Biochemist: The site on this DUF6457 domain-containing protein from Actinomycetes is mostly helical, with aspartates and arginines crowded among a few hydrophobic side chains. How does an antibody Fv cover such a surface without burying charges it cannot pair?

The target sequence: MSTLDDWIGQACAALDLPADLIPTDRRDALLDLTRDVAHGVARIAGPLTCYLVGVAVGRGADPEQALATLTALTGTVEQTKE

The starting heavy and light variable domains: VH: QVQLQESGPGLVAPSQSLSITCTVSGFSLSKSSINWVRQPPGKGLEWLGMIRSSGKKEYNSALKSRLSISKDNSKSQVFLKMNSLHTDDTARYYCAREEYLALKYWGQGTTLTVSS VL: DIVLTQSPASLSASVGETVTITCRASGNTIWDIAWYQQKQGKSPQLLVYSASLLADGVPSRFSGSGSGTQYSLKINSLQPEDFGSYYCQHNDKPPDTFGGGTKLEIK

Backbone model:
């Protein structure tokens, strides 16, 4: 999926980040989380949630653990709305 | 190389239960979402459900009472189970892996026939 | 549930022609839709994701467009290998339903 991969590569270069900073499985996990957040919280919460994940990882959090934590939190909000 | 392969019983009597296994290779099942899709002979594609990397499950609302999806990450296998089979459940059953929220990688499918 | 209505259900065209297939959603799709091609006896293959992004290896004669509730797949200069069935699918909110399909046949 070359256009999206090219964009991410350009963005990484512009921010002086490694080109492979977000491997494909991490991109898919982020997209999956934003799908959950959009439906469980609000559609505009998706980008804000992704930013928070980025900040947490930048402060030393394990990426898989940060995503799992927010995925679980979204499930709790989803149950309350039922 | 990413591969998915479905295996199932082929022929099942009405009112019995179906179990189809999707065996995957070339990627980590613990980090992937797997969807199930079926296609009756000569008809279109019908989404059945999915199991996410986290283990969260989503089902087609019309079939939800009869479907169960599960997985075993250590065996690289995803399981589709369906109860109370009808002849209308005759179809080719596919498993598929998501990439960028779309079904990029598909198995070859396995045919289920529900007949007396 | 979001229902996808494809039109036409079938279409006959000649090699070299340009065709357009449409997909209408019963509600807005923020994440847009994907398009799949299925040749007889084969598994579906992803053509387009996120309404307009071509999957790897898909020829540039294919193009997707649209947003919200209206989407199109356009095939310029049809080739013999383009005949088959085409399906749209949304992935916004489960169930991730498919359109009813469009069968593209050689005239």

Structural biologist: We can take it mutation by mutation, comparing each variant with the baseline, the best design so far. All structures and outcomes here come from computation, not experiment. Numbering runs sequentially along each chain and follows no antibody scheme.

Biochemist: What's the predicted binding verdict on light Trp31Phe + Asn91Ser?

Structural biologist: Favorable: stronger predicted binding, so this becomes the baseline. In CDR-L1, Phe31 keeps the tryptophan's packing on target Thr34 and Ala38 and adds Arg35. In CDR-L3, Asn91 only grazes that arginine, whereas Ser91 forms a backbone hydrogen bond with it. Smaller side chains may let both loops settle closer, though neither can take the credit alone.

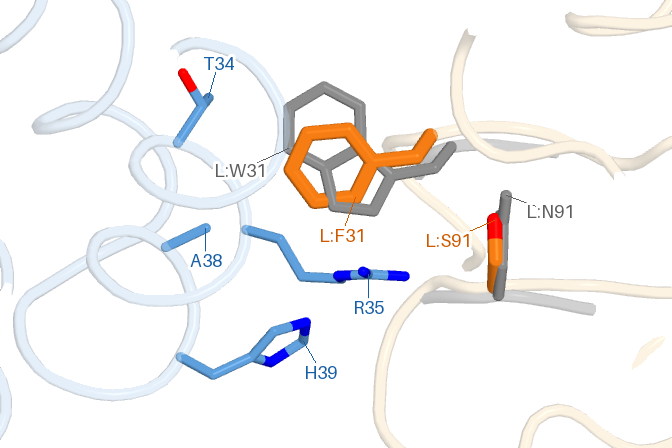
Light Trp31Phe + Asn91Ser by target Thr34, Arg35, Ala38 and His39, with old side chains gray, new ones orange and target residues blue. In every panel, a dashed line is a polar contact in that particular model; the text counts only contacts that most of the models share.

Biochemist: Does heavy Arg52Tyr strengthen the modelled hold on the target?

Structural biologist: No, predicted binding gets weaker. This CDR-H2 arginine sits near the like charge of target Arg35 but forms a salt bridge with Asp36. Tyrosine gives up both and packs on Asp32. The ion pair is apparently worth more than relief from the repulsion.

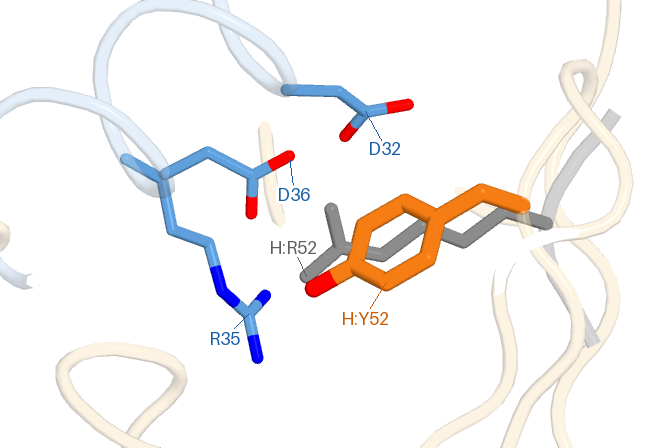
Heavy Arg52Tyr near target Asp32, Arg35 and Asp36.

Biochemist: Any predicted benefit from heavy Glu99Asp + Tyr100Phe with light Asp92Phe?

Structural biologist: None. It's a large predicted liability, with no reliable pose. In the baseline's CDR-H3, Glu99 rests on target Thr24 and Tyr100 hydrogen-bonds to Asp5 and Arg27, while light Asp92 in CDR-L3 hydrogen-bonds to target His39. Phenylalanine side chains cannot make those bonds, but the blame can't be divided here.

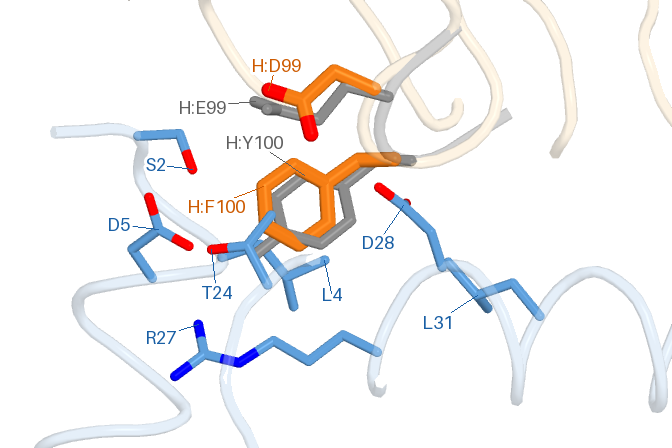
Heavy Tyr100Phe + Glu99Asp laid onto the baseline pose, near target Asp5, Thr24, Arg27 and Asp28.

Biochemist: How does heavy Tyr100Phe alone compare with the baseline in predicted affinity?

Structural biologist: It falls far short, again without a trustworthy pose. Tyr100 lies against target Leu4, Asp5, Arg27 and Leu31, with a backbone hydrogen bond to Asp28. Only the hydroxyl is removed, so I infer that its bonds to Asp5 and Arg27 matter greatly. A bare ring would leave those charges without their partner.

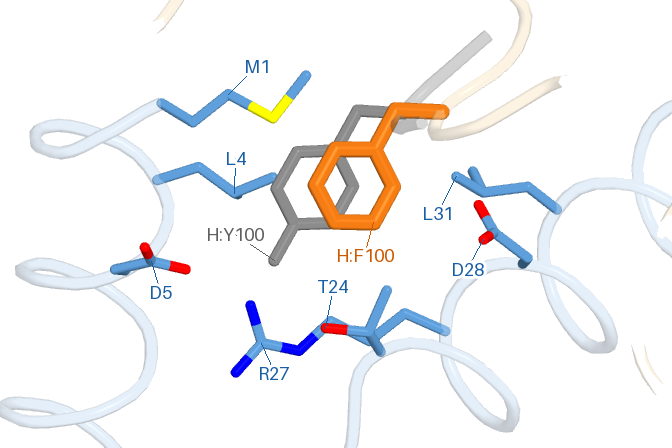
Heavy Tyr100Phe among target Leu4, Asp5, Arg27, Asp28 and Leu31.

Biochemist: Would you expect heavy Lys31Asn + Leu101Asp with light Asp92Asn to loosen the hold?

Structural biologist: Yes, the predicted hold loosens greatly, and the binder has no dependable placement. Heavy Lys31 in CDR-H1 normally pairs with target Asp25, heavy Leu101 packs on target Leu31, and light Asp92 bonds to His39. Removing two charges and putting another against a leucine could all contribute.

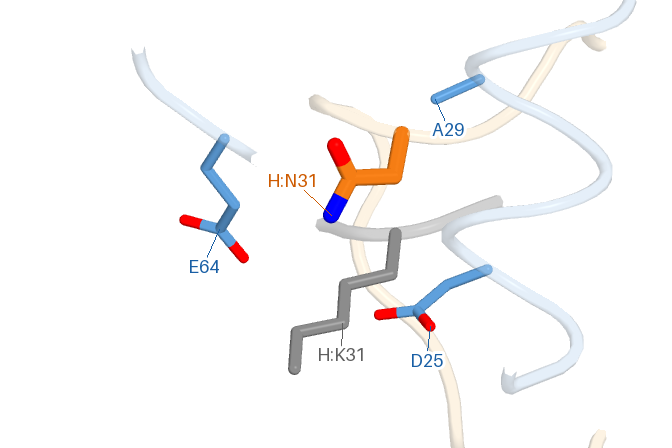
Heavy Lys31Asn near target Asp25, Ala29 and Glu64.

Biochemist: What's the verdict on light Tyr49Arg + Asp92Tyr?

Structural biologist: Unfavorable: much weaker predicted binding, and an uncertain pose. Tyr49 is a framework residue that packs and hydrogen-bonds at target Ser2 and Leu4. Arginine may suit that uncharged patch poorly, and a bulky ring at light 92 may disrupt the bonding to His39.

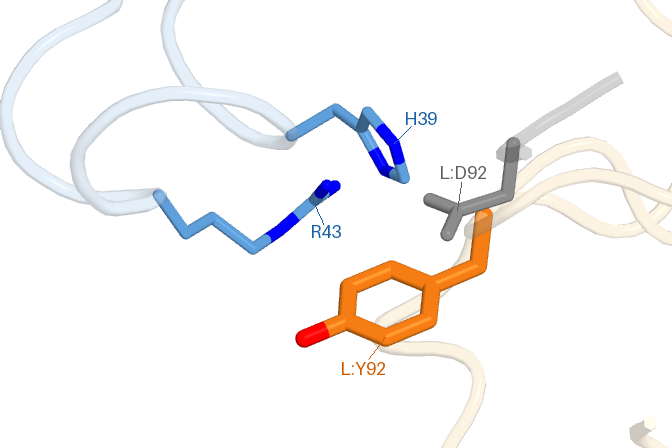
Light Asp92Tyr near target His39 and Arg43.

Biochemist: Does heavy Glu99Asp with light Tyr49Met + Asp96Glu strengthen binding in the model?

Structural biologist: No, predicted binding gets far weaker, with no settled pose. Methionine lacks the ring and hydroxyl that Tyr49 offers the target's N-terminus. The other mutations keep their charge but alter their reach, at heavy 99 beside target Thr24 and at light 96, which pairs with target Arg35. Any of them could be responsible.

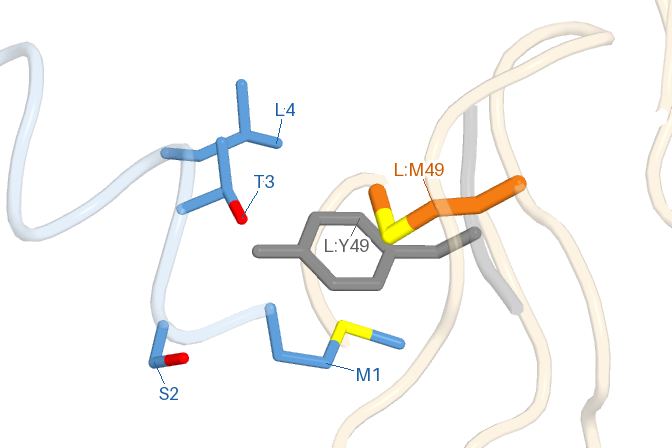
Light Tyr49Met beside target Met1, Ser2, Thr3 and Leu4.

Biochemist: Any predicted benefit from heavy Tyr100Asp?

Structural biologist: No benefit and no harm are predicted, so the baseline stays. Aspartate loses the contacts with target Asp5 and Leu31 and sits near the like charge of Asp28. But it keeps the Leu4 packing and the backbone bond, and forms a salt bridge with Arg27. Taken with the phenylalanine result, this suggests that a polar partner for Arg27 matters more than a ring.

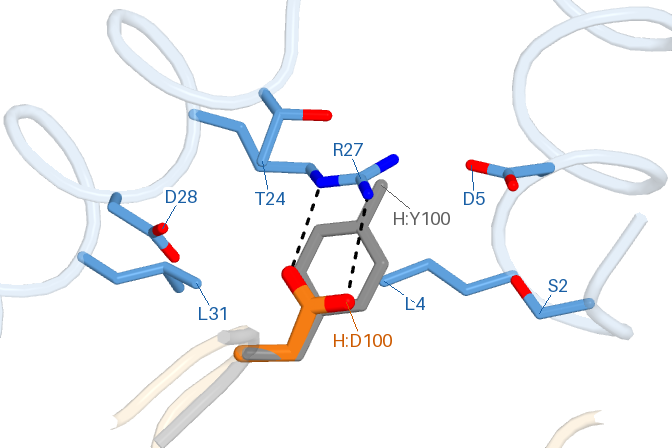
Heavy Tyr100Asp among target Leu4, Asp5, Arg27, Asp28 and Leu31.

Biochemist: How does light Asp56Arg compare in predicted affinity?

Structural biologist: It matches the baseline closely and isn't kept. Asp56 in CDR-L2 packs on target Met1 and hydrogen-bonds to the backbone of Met1 and Ser2, whereas arginine merely brushes Ser2 and Asp5. Those bonds to a possibly mobile chain end seem to count for little.

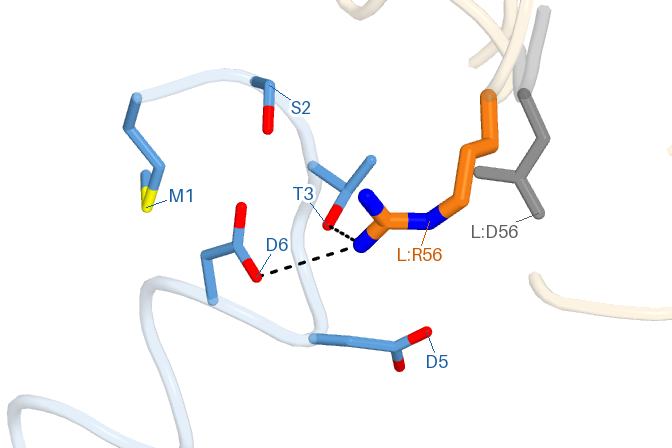
Light Asp56Arg near target Met1, Ser2 and Asp5.

Biochemist: Would you expect heavy Ser33Pro with light Phe31Ile + Asp92Val to loosen the hold?

Structural biologist: Yes, it is predicted to loosen sharply, leaving no credible pose. Heavy Ser33 hardly reaches target Asp32, but proline could distort CDR-H1. Isoleucine removes the ring lying across target Thr34, Arg35 and Ala38, and valine has no polar group for His39. The effects can't be separated.

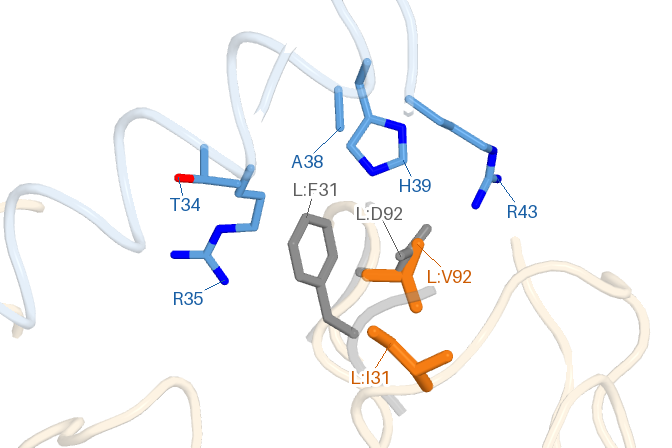
Light Phe31Ile + Asp92Val laid onto the baseline pose, near target Thr34, Arg35, Ala38 and His39.

Biochemist: What's the verdict on light Thr29Leu?

Structural biologist: Favorable: predicted binding is stronger, and this is the new baseline. Neither side chain at this CDR-L1 position makes steady contact with the target. Elsewhere, heavy Arg52 gains packing on target Asp32 and light Asp96 loses its salt bridge with Arg35. The contacts don't explain the gain; an effect on loop shape is only a guess.

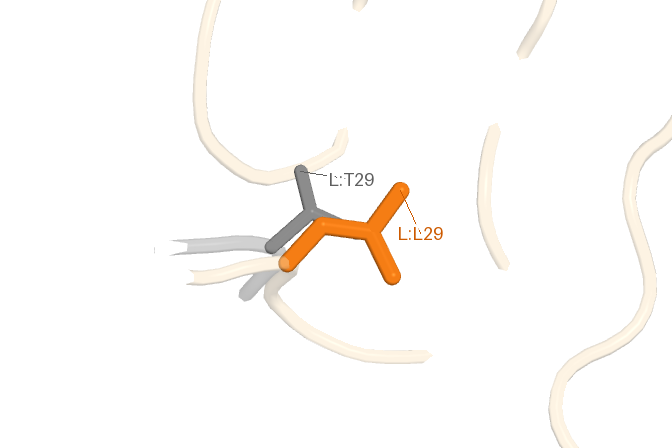
Light Thr29Leu, with no target residue close enough to be drawn.

Biochemist: Does light Leu53Asn + Asp56Ser + Asp92Phe strengthen the modelled hold?

Structural biologist: No, predicted binding gets much weaker and the pose is unresolved. In the baseline, Leu53 in CDR-L2 packs on target Thr3, Asp56 on Met1, and Asp92 bonds to His39. Position 56 tolerates arginine, so I suspect the other two more, without proof.

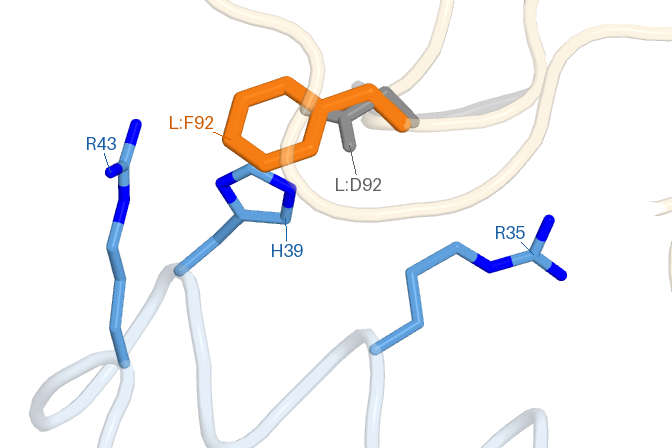
Light Asp92Phe laid onto the baseline pose, near target Arg35, His39 and Arg43.

Biochemist: Any predicted benefit from heavy Glu99Gln with light Leu53Phe + Pro94Phe?

Structural biologist: Yes, a predicted benefit, and all three carry forward. Gln99 still packs on target Thr24 but no longer sets a negative charge beside Asp28. Phe53 extends the leucine's contact from target Thr3 to Leu4, and Phe94 in CDR-L3 lies on Arg35, where proline makes no steady contact. Less repulsion and more packing plausibly outweigh a lost salt bridge between heavy Lys56 and target Asp36.

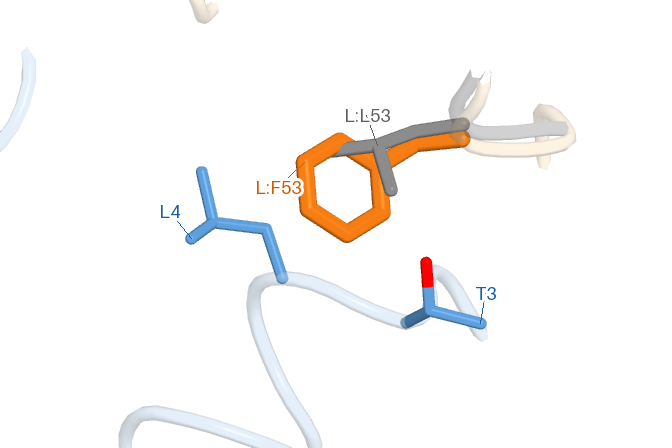
Light Leu53Phe beside target Thr3 and Leu4.

Biochemist: How does heavy Ser33Asn with light Asp32Gly + Leu54Ser compare in predicted affinity?

Structural biologist: It falls short of the baseline. Asn33 gains a hydrogen bond to target Asp32. Ser54 in CDR-L2 packs on target Met1 and bonds backbone to backbone with Ser2, which leucine only skims. However, light Phe31 loses target Ala38, and light Asp92 loses a bond to His39. Light 32 has no steady contact either way, but glycine there may slacken CDR-L1.

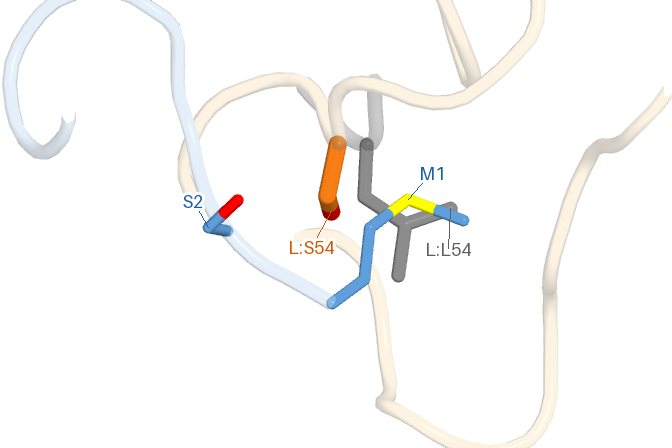
Light Leu54Ser beside target Met1 and Ser2.

Biochemist: Would you expect light Tyr49Thr to loosen the hold?

Structural biologist: Yes, the predicted hold loosens. Tyrosine packs on target Leu4, while threonine, probably too short, makes no steady contact. Light Asp56 also ends up near the like charge of target Asp5. As a lone mutation, it shows that this framework position contributes in the model.

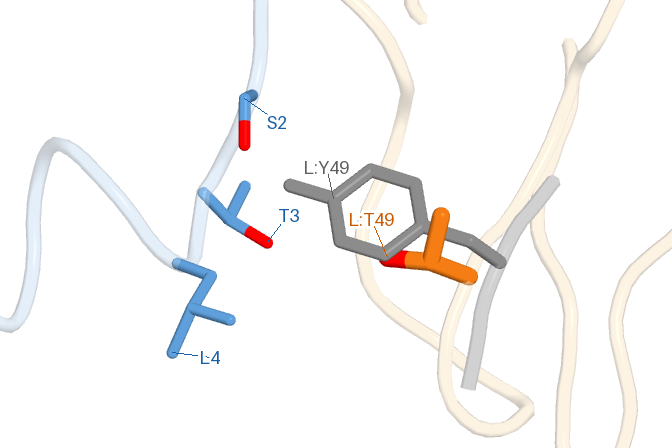
Light Tyr49Thr near target Ser2, Thr3 and Leu4.

Biochemist: What's the verdict on heavy Ser33Ala with light Asp92Ser + Phe94Tyr?

Structural biologist: Unfavorable: far weaker predicted binding. Tyr94 keeps the packing on target Arg35 and adds a hydrogen bond, and salt bridges return at heavy Lys56 and light Asp96. Ala33 loses only a faint contact with target Asp32. Ser92, though, gives up the hydrogen bonds to His39 and scarcely reaches it, which seems the likeliest cause.

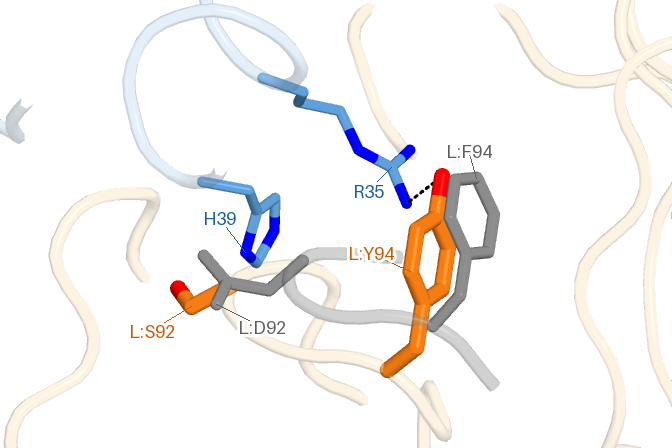
Light Phe94Tyr + Asp92Ser near target Arg35 and His39.

Biochemist: Does heavy Lys31Ser with light Lys93Glu strengthen binding in the model?

Structural biologist: No, predicted binding gets weaker. Ser31 trades salt bridges with target Asp25 and Glu64 for a hydrogen bond to Asp25. Glu93 packs on target His39 as the lysine does and adds a hydrogen bond, but neighboring light Asp92 loses one to that histidine. Both look like poor exchanges, though neither is isolated.

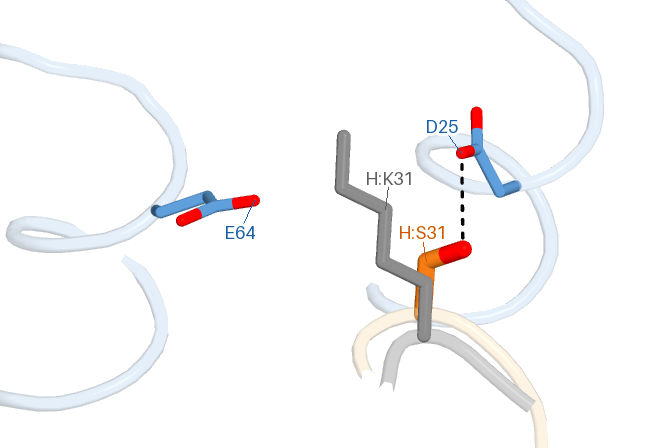
Heavy Lys31Ser near target Asp25 and Glu64.

Biochemist: Any predicted benefit from light Asn28Asp + Ile30Phe + Leu54Ser?

Structural biologist: Yes, a predicted benefit, making this the baseline. In CDR-L1, Asp28 turns a glancing contact with target Arg43 into a salt bridge and a backbone hydrogen bond. Phe30 keeps the isoleucine's packing on Arg43 and adds Ala38. Ser54 again engages target Met1 and Ser2, but since it also appears in a losing variant, its own worth is unclear.

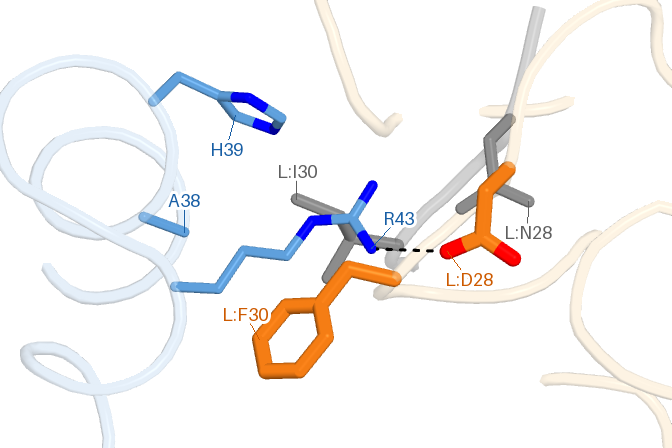
Light Ile30Phe + Asn28Asp by target Ala38, His39 and Arg43.

Biochemist: Which design comes out best overall?

Structural biologist: That one, with far stronger predicted binding than the start and a confidently modelled interface. It carries heavy Glu99Gln and light Asn28Asp + Thr29Leu + Ile30Phe + Trp31Phe + Leu53Phe + Leu54Ser + Asn91Ser + Pro94Phe.

Its sequences: VH: QVQLQESGPGLVAPSQSLSITCTVSGFSLSKSSINWVRQPPGKGLEWLGMIRSSGKKEYNSALKSRLSISKDNSKSQVFLKMNSLHTDDTARYYCAREQYLALKYWGQGTTLTVSS VL: DIVLTQSPASLSASVGETVTITCRASGDLFFDIAWYQQKQGKSPQLLVYSASFSADGVPSRFSGSGSGTQYSLKINSLQPEDFGSYYCQHSDKFPDTFGGGTKLEIK

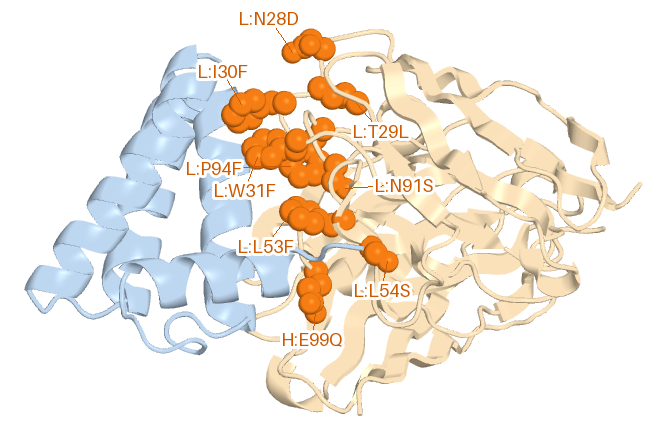
The whole final complex, with the target pale blue, the binder pale orange and side chains that differ from the start as orange spheres.

Biochemist: So what does this target want from a binder?

Structural biologist: On the heavy chain, the predictions favor positive side chains at 31 and 52, facing target Asp25, Glu64, Asp32 and Asp36. Position 100 needs a polar partner for target Arg27, either tyrosine or aspartate. The best design also has neutral glutamine at 99 and leucine at 101 against target Leu31.

On the light chain, they favor rings: Tyr49 and Phe53 around target Leu4, and Phe30, Phe31 and Phe94 along the stretch from Thr34 to Arg43. Aspartates at light 28 and 92 meet target Arg43 and His39. Most of these choices are supported only in combination, and Leu29 helps for reasons the contacts don't reveal.

The predictions argue against phenylalanine at heavy 100, tyrosine at heavy 52 and shortening light Tyr49. They also caution against replacing light Asp92, since every variant that does so fares far worse, though always alongside other mutations.